The target is bacteriohemerythrin from Xanthomonadaceae.

Target sequence: MAFFEWTPRLSVGIDSVDRQHRLLINYINELDDAVAQGRGSAVLKGMLERLRNYTRVHFAYEEAMFQVYRYEEANDHAHAHHAFVGMIEDCERRHARGENNVGDELLKYLKSWLSDHILIEDKTYAEVLIPRGAR

Starting nanobody binder, numbered sequentially along the chain: EVQLVESGGGLVQAGGSLRLSCAASGREESDISNGWFRQAPGKERTFVARINRFFGATYYADSVKGRFTISRDNAKNTVYLQMNSLKPEDTAIYYCAAIDLGRGLNLEYYWGQGTQVTVSS

The predicted pose of the binder on its target:
């Protein structure tokens, strides 16, 4: 059973962003299920690879959109993106050192990221950028 | 169960400063962020500032950028709002908030009782 379920209320009104948010939600549900079954460490390498691909696609899309539409808070958003990538790199190093709790901590981090950046900040920029033509 | 207790409100002259504090008391639940909101007379409660508990990232309403600073002392489980260059339009009841993520992907807000800030000209 999914821990988080996508509903239309989660939409920011930009289709490509909504698709990428759904992808992250699916990753969180997969990790949550694995952690609940004691398999957090077993899925961690694959999860981190998928999160790196997510950051490559999603953050590049958002940052390009901010440049095209001249979003005033683009630098603050980019700093948050950089912090997220730094967290992924830290998890990779800790996993390589054999730490056993990395999956549990990654799950907490992803929940915080989902709430703070996707549910709050991405809705904020969408409200500004959609009137400027963002799709 | 978490209780939020604001302090530091009061009367201040325009151009002055105040520092609001928000201490969590009782059981501390795992929050994803903390915030300050305000409600001016006859108006709806509006966002002022927010700090992410995990990353330390901060966010501000445009009306307060450059004048207000939110911070958190993790050891004291206390969130602060430093308010500088205060203007009469900053007059409001200021509410501390703890923000958590519910299972339905809904943000759950936990509010303090509020503290009055009055800025006189």
């Amino acid at each position: 059973m999914a821990f988080f379920e996508w509903t239309p209320r989660l939409s920011v009104g930009i289709d490509s962003v909504d698709r990428q948010h759904r992808l992250l939600i699916n990753y969180i549900n997969e990790l949550d299920d694995a952690v609940a079954q004691g398999r957090g460490s077993a899925v961690l390498k694959g999860m981190l690879e998928r999160l790196r691909n997510y950051t490559r696609v999603h953050f590049a899309y958002e940052e390009a959109m901010f440049q095209v539409y001249r979003y005033e808070e683009a630098n603050d958003h980019a700093h948050a993106h950089h912090a997220f990538v730094g967290m992924i790199e830290d998890c990779e190093r800790r996993h390589a050192r054999g730490e056993n709790n990395v999956g549990d901590e990654l799950l907490k981090y992803l929940k915080s990221w989902l709430s703070d950046h996707i549910l709050i900040e991405d809705k904020t920029y969408a409200e500004v950028l959609i009137p400027r033509g963002a799709r | 169960e978490v209780q939020l207790v604001e302090s530091g409100g009061g009367l201040v002259q325009a151009g002055g400063s105040l520092r609001l504090s928000c201490a969590a008391s009782g059981r501390e639940e795992s929050d994803i962020s903390n915030g300050w909101f305000r409600q001016a007379p006859g108006k709806e409660r509006t966002f002022v500032a927010r700090i992410n508990r995990f990353f330390g990232a901060t966010y501000y309403a445009d009306s307060v950028k450059g004048r207000f600073t939110i911070s958190r002392d993790n050891a004291k489980n206390t969130v602060y709002l430093q308010m500088n260059s205060l203007k009469p339009e900053d007059t409001a009841i200021y509410y501390c908030a703890a923000i958590d993520l519910g299972r339905g992907l809904n943000l759950e807000y936990y509010w303090g009782q509020g503290t009055q800030v009055t800025v006189s000209s």

All structures and binding outcomes here are computed predictions, and none has been measured.

## Design 1

S33G in CDR1, with F54N and Y59R in CDR2, is evaluated against the starting binder, and the predicted effect is unfavorable. In the starting complex, binder Phe54 packs against target Tyr109 and Ser112, and binder Tyr59 hydrogen-bonds to target Asp116 and rests on Glu121. The variant cannot be placed reliably, so the loss of these two aromatic rings is only a possible cause.

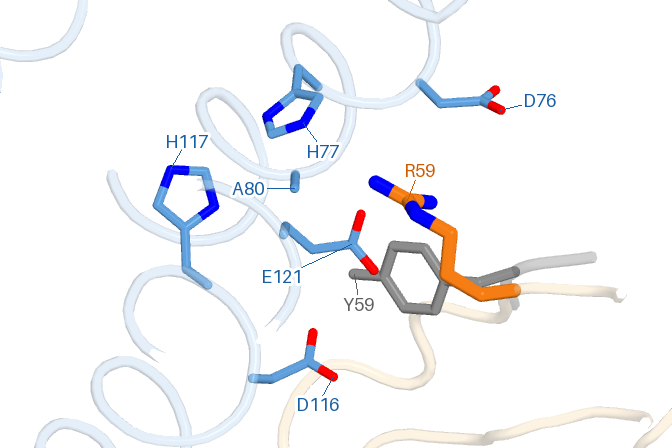
Y59R, with the old side chain in gray, the new one in orange, and target residues including Asp116, His117 and Glu121 in blue. Here and below, any dashes link polar atoms that lie close in one sampled model; the text goes by what most predictions agree on, which may be fewer bonds.

## Design 2

Carrying E29D in CDR1, the binder is predicted to bind about as strongly as the starting design. Binder Glu29 has no stable contact, and the shorter aspartate only grazes target Lys108. Binder Arg50 loses its contacts with target Ile120 and Glu121, which suggests that they are dispensable. The starting design is retained.

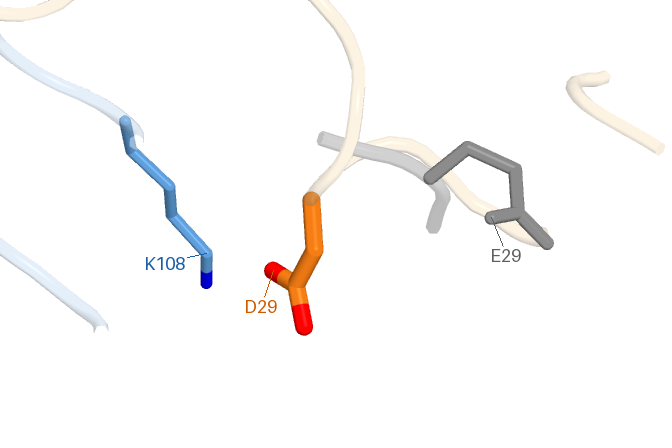
E29D beside target Lys108, with the old binder overlaid on the new pose.

## Design 3

Relative to the starting design, A57R in CDR2 with G104N and L107K in CDR3 gives a better predicted binder. Binder Arg57 forms a salt bridge with target Glu121, which the alanine could not do, and Asn104 gains a backbone-to-backbone hydrogen bond with target Phe3. Binder Lys107 gives up the leucine's packing on target Ile120. The new polar contacts plausibly outweigh that loss, although their contributions are not separated. This becomes the best design so far.

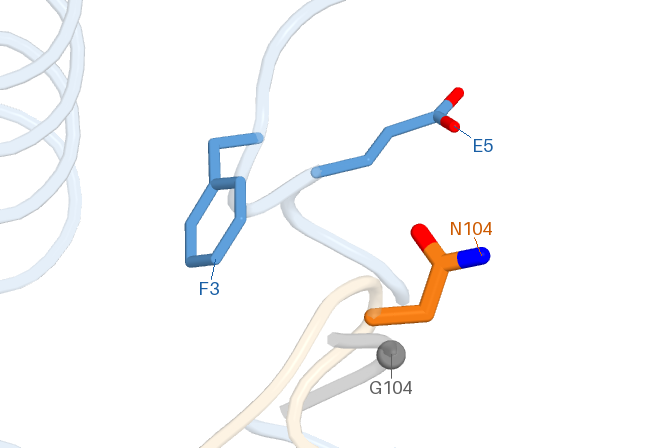
G104N beside target Phe3 and Glu5.

## Design 4

The prediction for G102F in CDR3 is, in short, much worse. Binder Gly102 lies just within reach of target Phe3 and Phe4, and the variant has no dependable pose. A phenyl ring may not fit there, or the loop may need glycine's backbone freedom. The substitution is discarded.

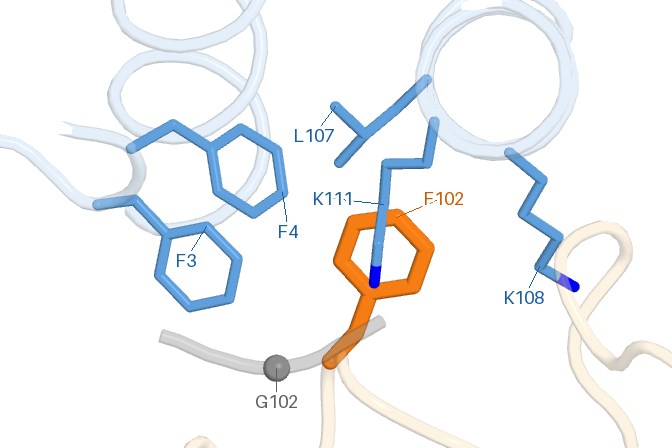
G102F overlaid on the earlier design's pose, near target Phe3, Phe4 and Lys111.

## Design 5

The binder is modified by I32V, N52L, D100E and R103L, spanning all three CDRs, and its predicted affinity falls. Binder Leu52 still touches target Asp116 but cannot make the asparagine's hydrogen bonds to Ser112 and Asp116. Binder Glu100 loses the aspartate's salt bridge with target Lys111. Binder Val32 adds packing on target Ser115, and Leu103 gains contacts with target Ala2 and Glu5, but these apparently do not offset the polar losses. Design 3 is retained.

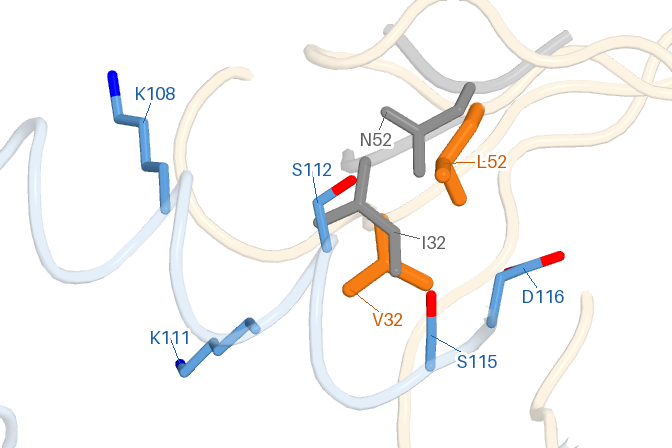
I32V and N52L near target Lys111, Ser112, Ser115 and Asp116.

## Design 6

With D31I and N34T in CDR1 and F54I and F55I in CDR2, the binder is expected to bind less tightly. Neither CDR1 position has a stable contact before or after. The CDR2 isoleucines stay on the target helix around Ser112, but position 54 loses target Lys108, and position 55 loses Ala83 and Phe84 while gaining Tyr109. Binder hydrogen bonds to target Phe3, Lys108 and Lys111 also disappear and may contribute. The set is dropped.

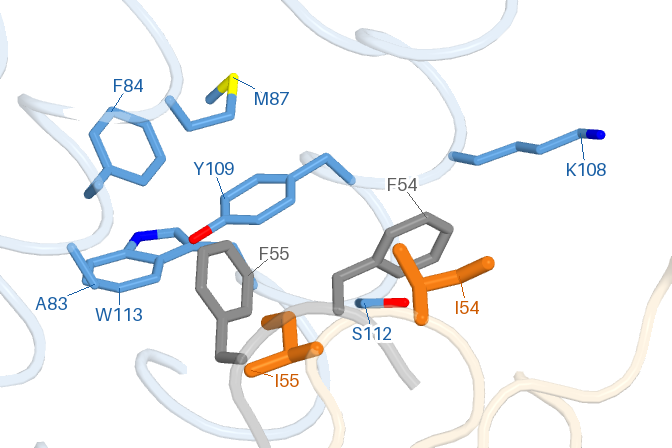
F54I and F55I near target Ala83, Phe84, Tyr109 and Trp113.

## Design 7

R50S and F54L in CDR2, with L101P in CDR3, are assessed together, and the prediction is strongly unfavorable. No reliable complex emerges. Serine cannot replace the salt bridge from binder Arg50 to target Asp116. Proline may distort the loop where binder Leu101 packs on target Phe4, Leu114 and Ser115, and leucine removes the ring lying on target Tyr109. Any of these could contribute, and none is kept.

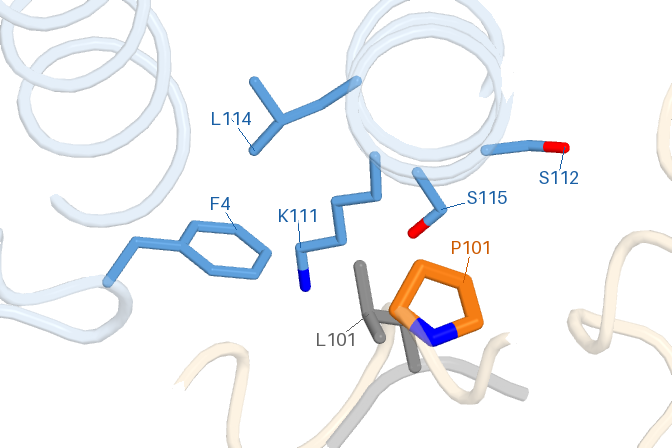
L101P near target Phe4, Lys111, Leu114 and Ser115.

## Design 8

Carrying F54W and F55L in CDR2 and D100S and L105R in CDR3, the binder forms a much weaker predicted interaction than the best design so far. Its placement is uncertain. Binder Leu105 sits against target Phe4, Leu10, Leu114 and Leu119, a nonpolar patch probably ill suited to a charged arginine. The variant also removes the acid paired with target Lys111 and reshapes both CDR2 residues packed on Ser112, so the cause is unresolved. Design 3 stands.

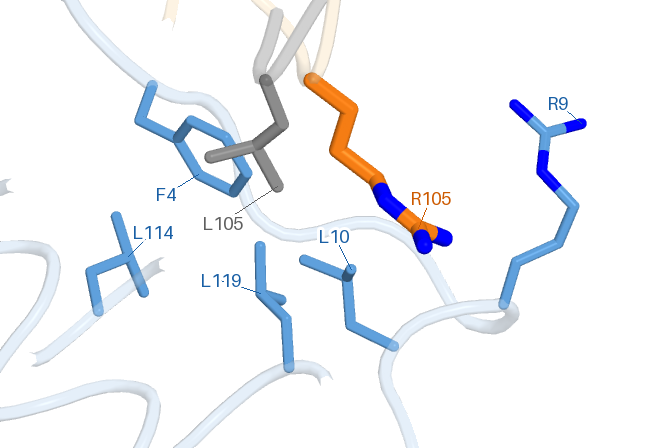
L105R near target Phe4, Leu10, Leu114 and Leu119.

## Design 9

Relative to the best design so far, E29D in CDR1 with F54I and F55I in CDR2 gives a poorer predicted binder. Binder position 29 loses its backbone hydrogen bond to target Lys108. The isoleucines touch only target Tyr109 and Ser112, whereas the phenylalanines reached Ala83, Phe84, Lys108 and Trp113. The shared result with Design 6 suggests that this isoleucine pair fits less well in this background. It is not carried forward.

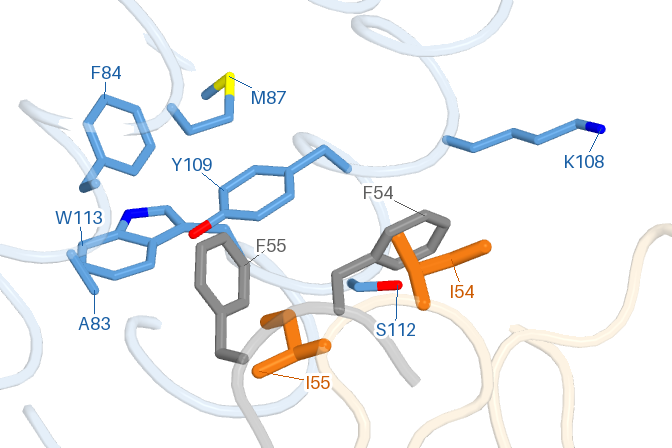
F54I and F55I near target Phe84, Lys108, Tyr109, Ser112 and Trp113.

## Design 10

In a word, the prediction for I32D in CDR1 is better. Binder Ile32 packs on target Lys111 and Ser112, whereas the aspartate hydrogen-bonds to Ser112. Neighboring binder Asp31 gains a salt bridge with target Lys108, while Asp100 loses its bridge with Lys111. The polar contacts gained appear to outweigh both the losses and the proximity of Asp32 to the like-charged target Asp116. This becomes the best design so far.

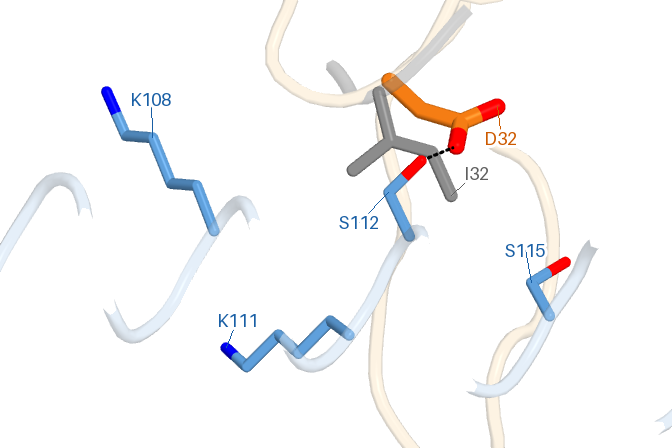
I32D near target Lys108, Lys111, Ser112 and Ser115.

## Design 11

D31I in CDR1 and F54V and F55I in CDR2 are introduced, and predicted affinity rises. Binder Ile31 gives up the salt bridge with target Lys108. Binder Val54 and Ile55 keep all the packing partners of the phenylalanines, spanning target Lys108, Tyr109, Ser112 and Trp113. Binder Arg57 now also bridges to target Asp76 and packs on Ala80, possibly because the smaller residues let CDR2 settle differently.

D31I and F55I also appear in Design 6, but here valine occupies position 54, Asn34 is unchanged and Asp32 is present. Their effect may therefore depend on context. All three substitutions are carried forward.

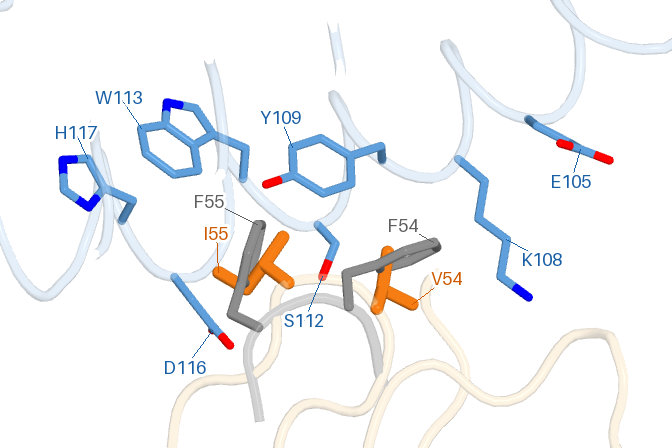
F54V and F55I near target Lys108, Tyr109, Ser112 and Trp113.

## Design 12

With R50H in CDR2, the binder is expected to bind far less tightly. Binder Arg50 forms a salt bridge with target Asp116, while the shorter, mostly neutral histidine only brushes Asp116 and Ile120. As this is the sole substitution, it points to the arginine's charge and reach as central to the interface. Arg50 is retained.

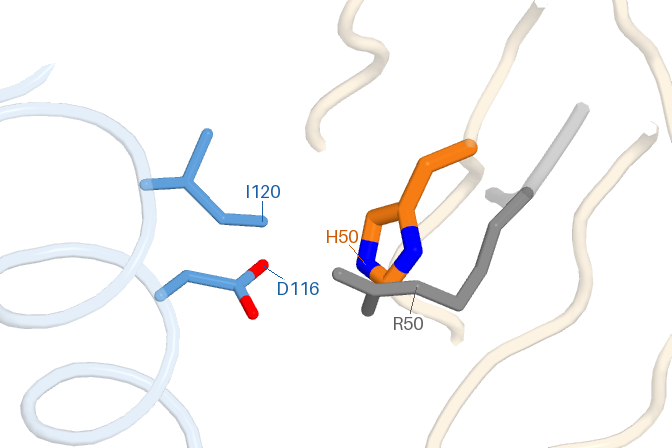
R50H near target Asp116 and Ile120.

## Design 13

D32S in CDR1 is evaluated with R50Y, I55N and R57Y in CDR2, and the predicted effect is strongly unfavorable. The binder has no well-defined position. The tyrosines remove both positive charges paired with target Asp76, Asp116 and Glu121, a likely cost given Design 12. The variant also puts a polar residue where binder Ile55 meets target Tyr109 and Trp113, and replaces the aspartate bonded to target Ser112. Design 11 stands.

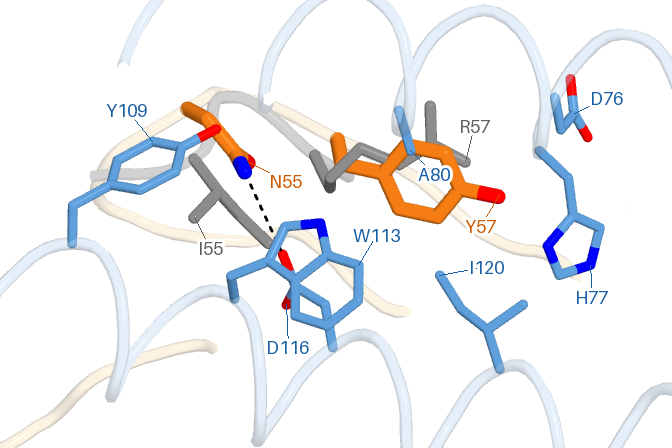
I55N and R57Y near target Asp76, Ala80, Tyr109 and Trp113.

## Design 14

Carrying Y59F in CDR2 and L101M and N104D in CDR3, the binder has a much weaker predicted interaction, and its pose shifts. Binder Phe59 lacks the hydroxyl that bonded to target Glu121 and loses stable contact altogether. Binder Met101 leaves target Ser112 for Phe4 and Leu119, and Asp104 trades the backbone bond with target Phe3 for one with Arg9. The binder's Asp32 hydrogen bond to target Ser112 and Arg57 bridge to target Asp76 also break, suggesting a disturbance across the interface. The set is dropped.

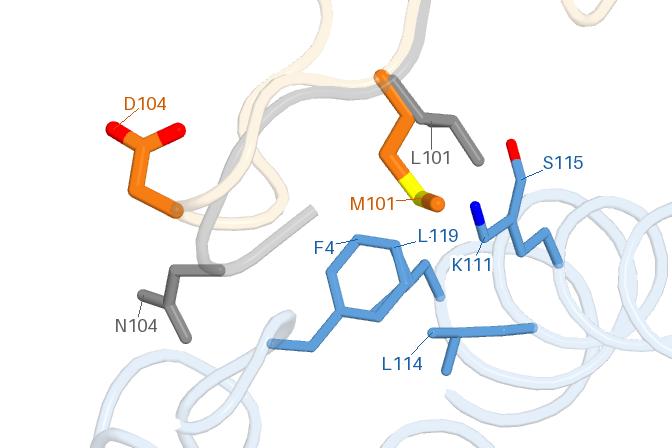
L101M and N104D near target Phe4, Ser115 and Leu119, with the old binder overlaid on the new pose.

## Design 15

Relative to the best design so far, R57I in CDR2 with L101E and L105I in CDR3 gives a far poorer predicted binder. No trustworthy pose is obtained. Binder Ile57 cannot form the arginine's bridges with target Asp76 and Glu121. Binder Glu101 brings a charge to a packing site on target Ser112 and Ser115, and Ile105 changes the shape presented to target Phe3, Phe4 and Leu114. These effects cannot be separated, and Design 11 is retained.

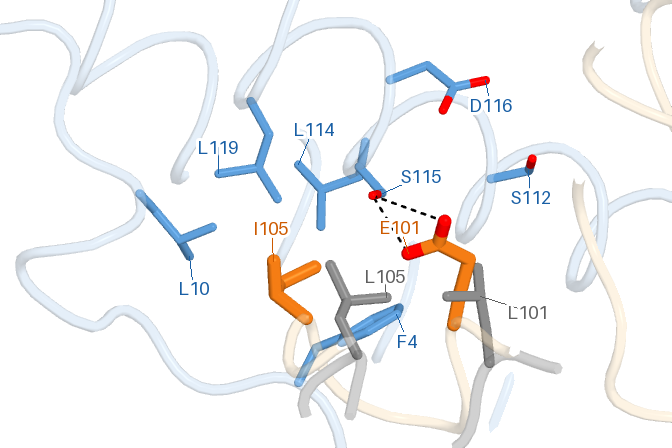
L101E and L105I near target Phe4, Leu114, Ser115 and Asp116.

## Design 16

For E29D and N34I in CDR1, G56D in CDR2 and D100I in CDR3, the prediction is, in short, better. Binder position 29 keeps its backbone hydrogen bond to target Lys108, and the other three positions have no stable target contact before or after. The contacts do not explain the gain. This becomes the best design so far.

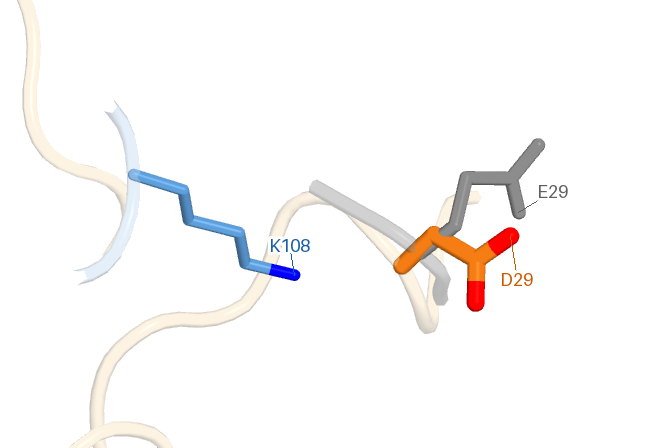
E29D beside target Lys108.

## Design 17

CDR3 is modified by L101F, R103Y and N104S, and predicted affinity falls sharply. The bulkier binder Phe101 leaves target Ser112 and extends to Asp116, Leu119 and Ile120, while Tyr103 packs on target Phe3. Binder Ser104 loses the backbone bond with target Phe3 and bonds to Arg9 instead. The same exchange occurs in Design 14, suggesting that the added packing does not compensate for a displaced loop. None of these is kept.

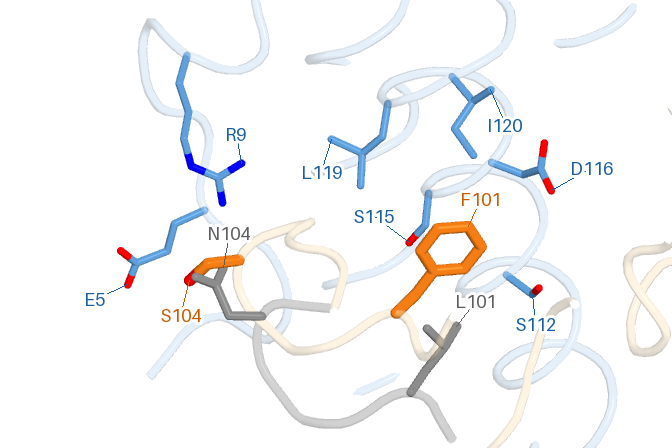
L101F and N104S near target Arg9, Ser115, Leu119 and Ile120.

## Design 18

With V54Y in CDR2 and N104G and L105G in CDR3, the binder is expected to bind much less tightly. Binder Tyr54 keeps the valine's partners, and Gly104 preserves the backbone bond with target Phe3. Binder Gly105, however, only skims target Phe4, where leucine packed on Phe3, Phe4, Leu114 and Ser115. Emptying this site is a likely cause, although binder Arg57 also loses target Asp76. Design 16 is retained.

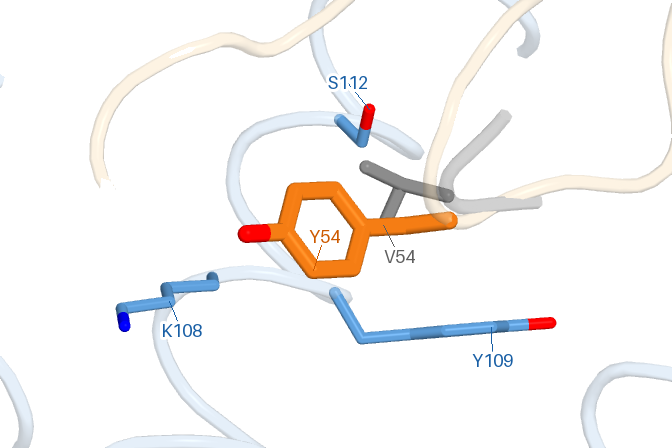
V54Y near target Lys108, Tyr109 and Ser112.

## Final design and target preferences

Design 16 is the best overall and is predicted to bind far better than the starting nanobody, with a confidently modelled interface. It carries E29D, D31I, I32D, N34I, F54V, F55I, G56D, A57R, D100I, G104N and L107K.

Final sequence: EVQLVESGGGLVQAGGSLRLSCAASGREDSIDSIGWFRQAPGKERTFVARINRVIDRTYYADSVKGRFTISRDNAKNTVYLQMNSLKPEDTAIYYCAAIILGRNLNKEYYWGQGTQVTVSS

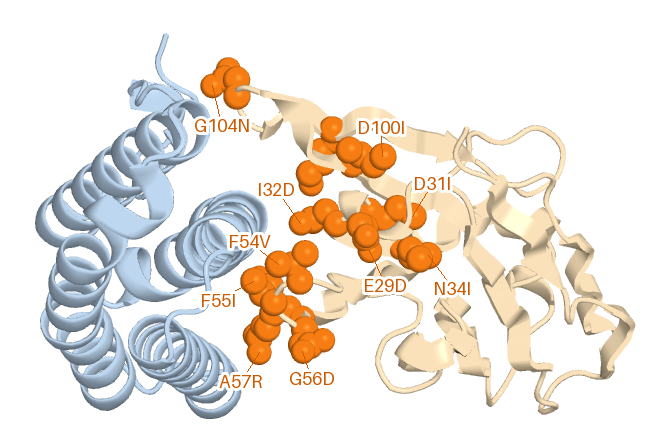
The final complex, with the target in pale blue, the binder in pale orange and side chains that differ from the start as orange spheres.

The predictions favor arginines facing the target's acidic residues, with binder Arg50 on Asp116 and binder Arg57 on Asp76 and Glu121. Arg50 has the clearest support, from a single substitution. Around target Ser112, Asp116 and Glu121, they favor hydrogen-bonding side chains, supplied by binder Asp32, Asn52 and Tyr59.

Target Tyr109 and Trp113 suit nonpolar residues at binder positions 54 and 55, and these need not be aromatic: valine and isoleucine serve in the final context. In CDR3, the predictions favor Leu101 against target Ser112 and Ser115, Leu105 against target Phe3, Phe4 and Leu114, and a backbone hydrogen bond from position 104 to target Phe3.

They disfavor replacing binder Arg50 with histidine or Gly102 with phenylalanine. Less directly, since these changes come only in combination, they argue against removing the charge at position 57, replacing either CDR3 leucine at 101 or 105, and stripping the hydrogen-bonding groups from positions 52 and 59.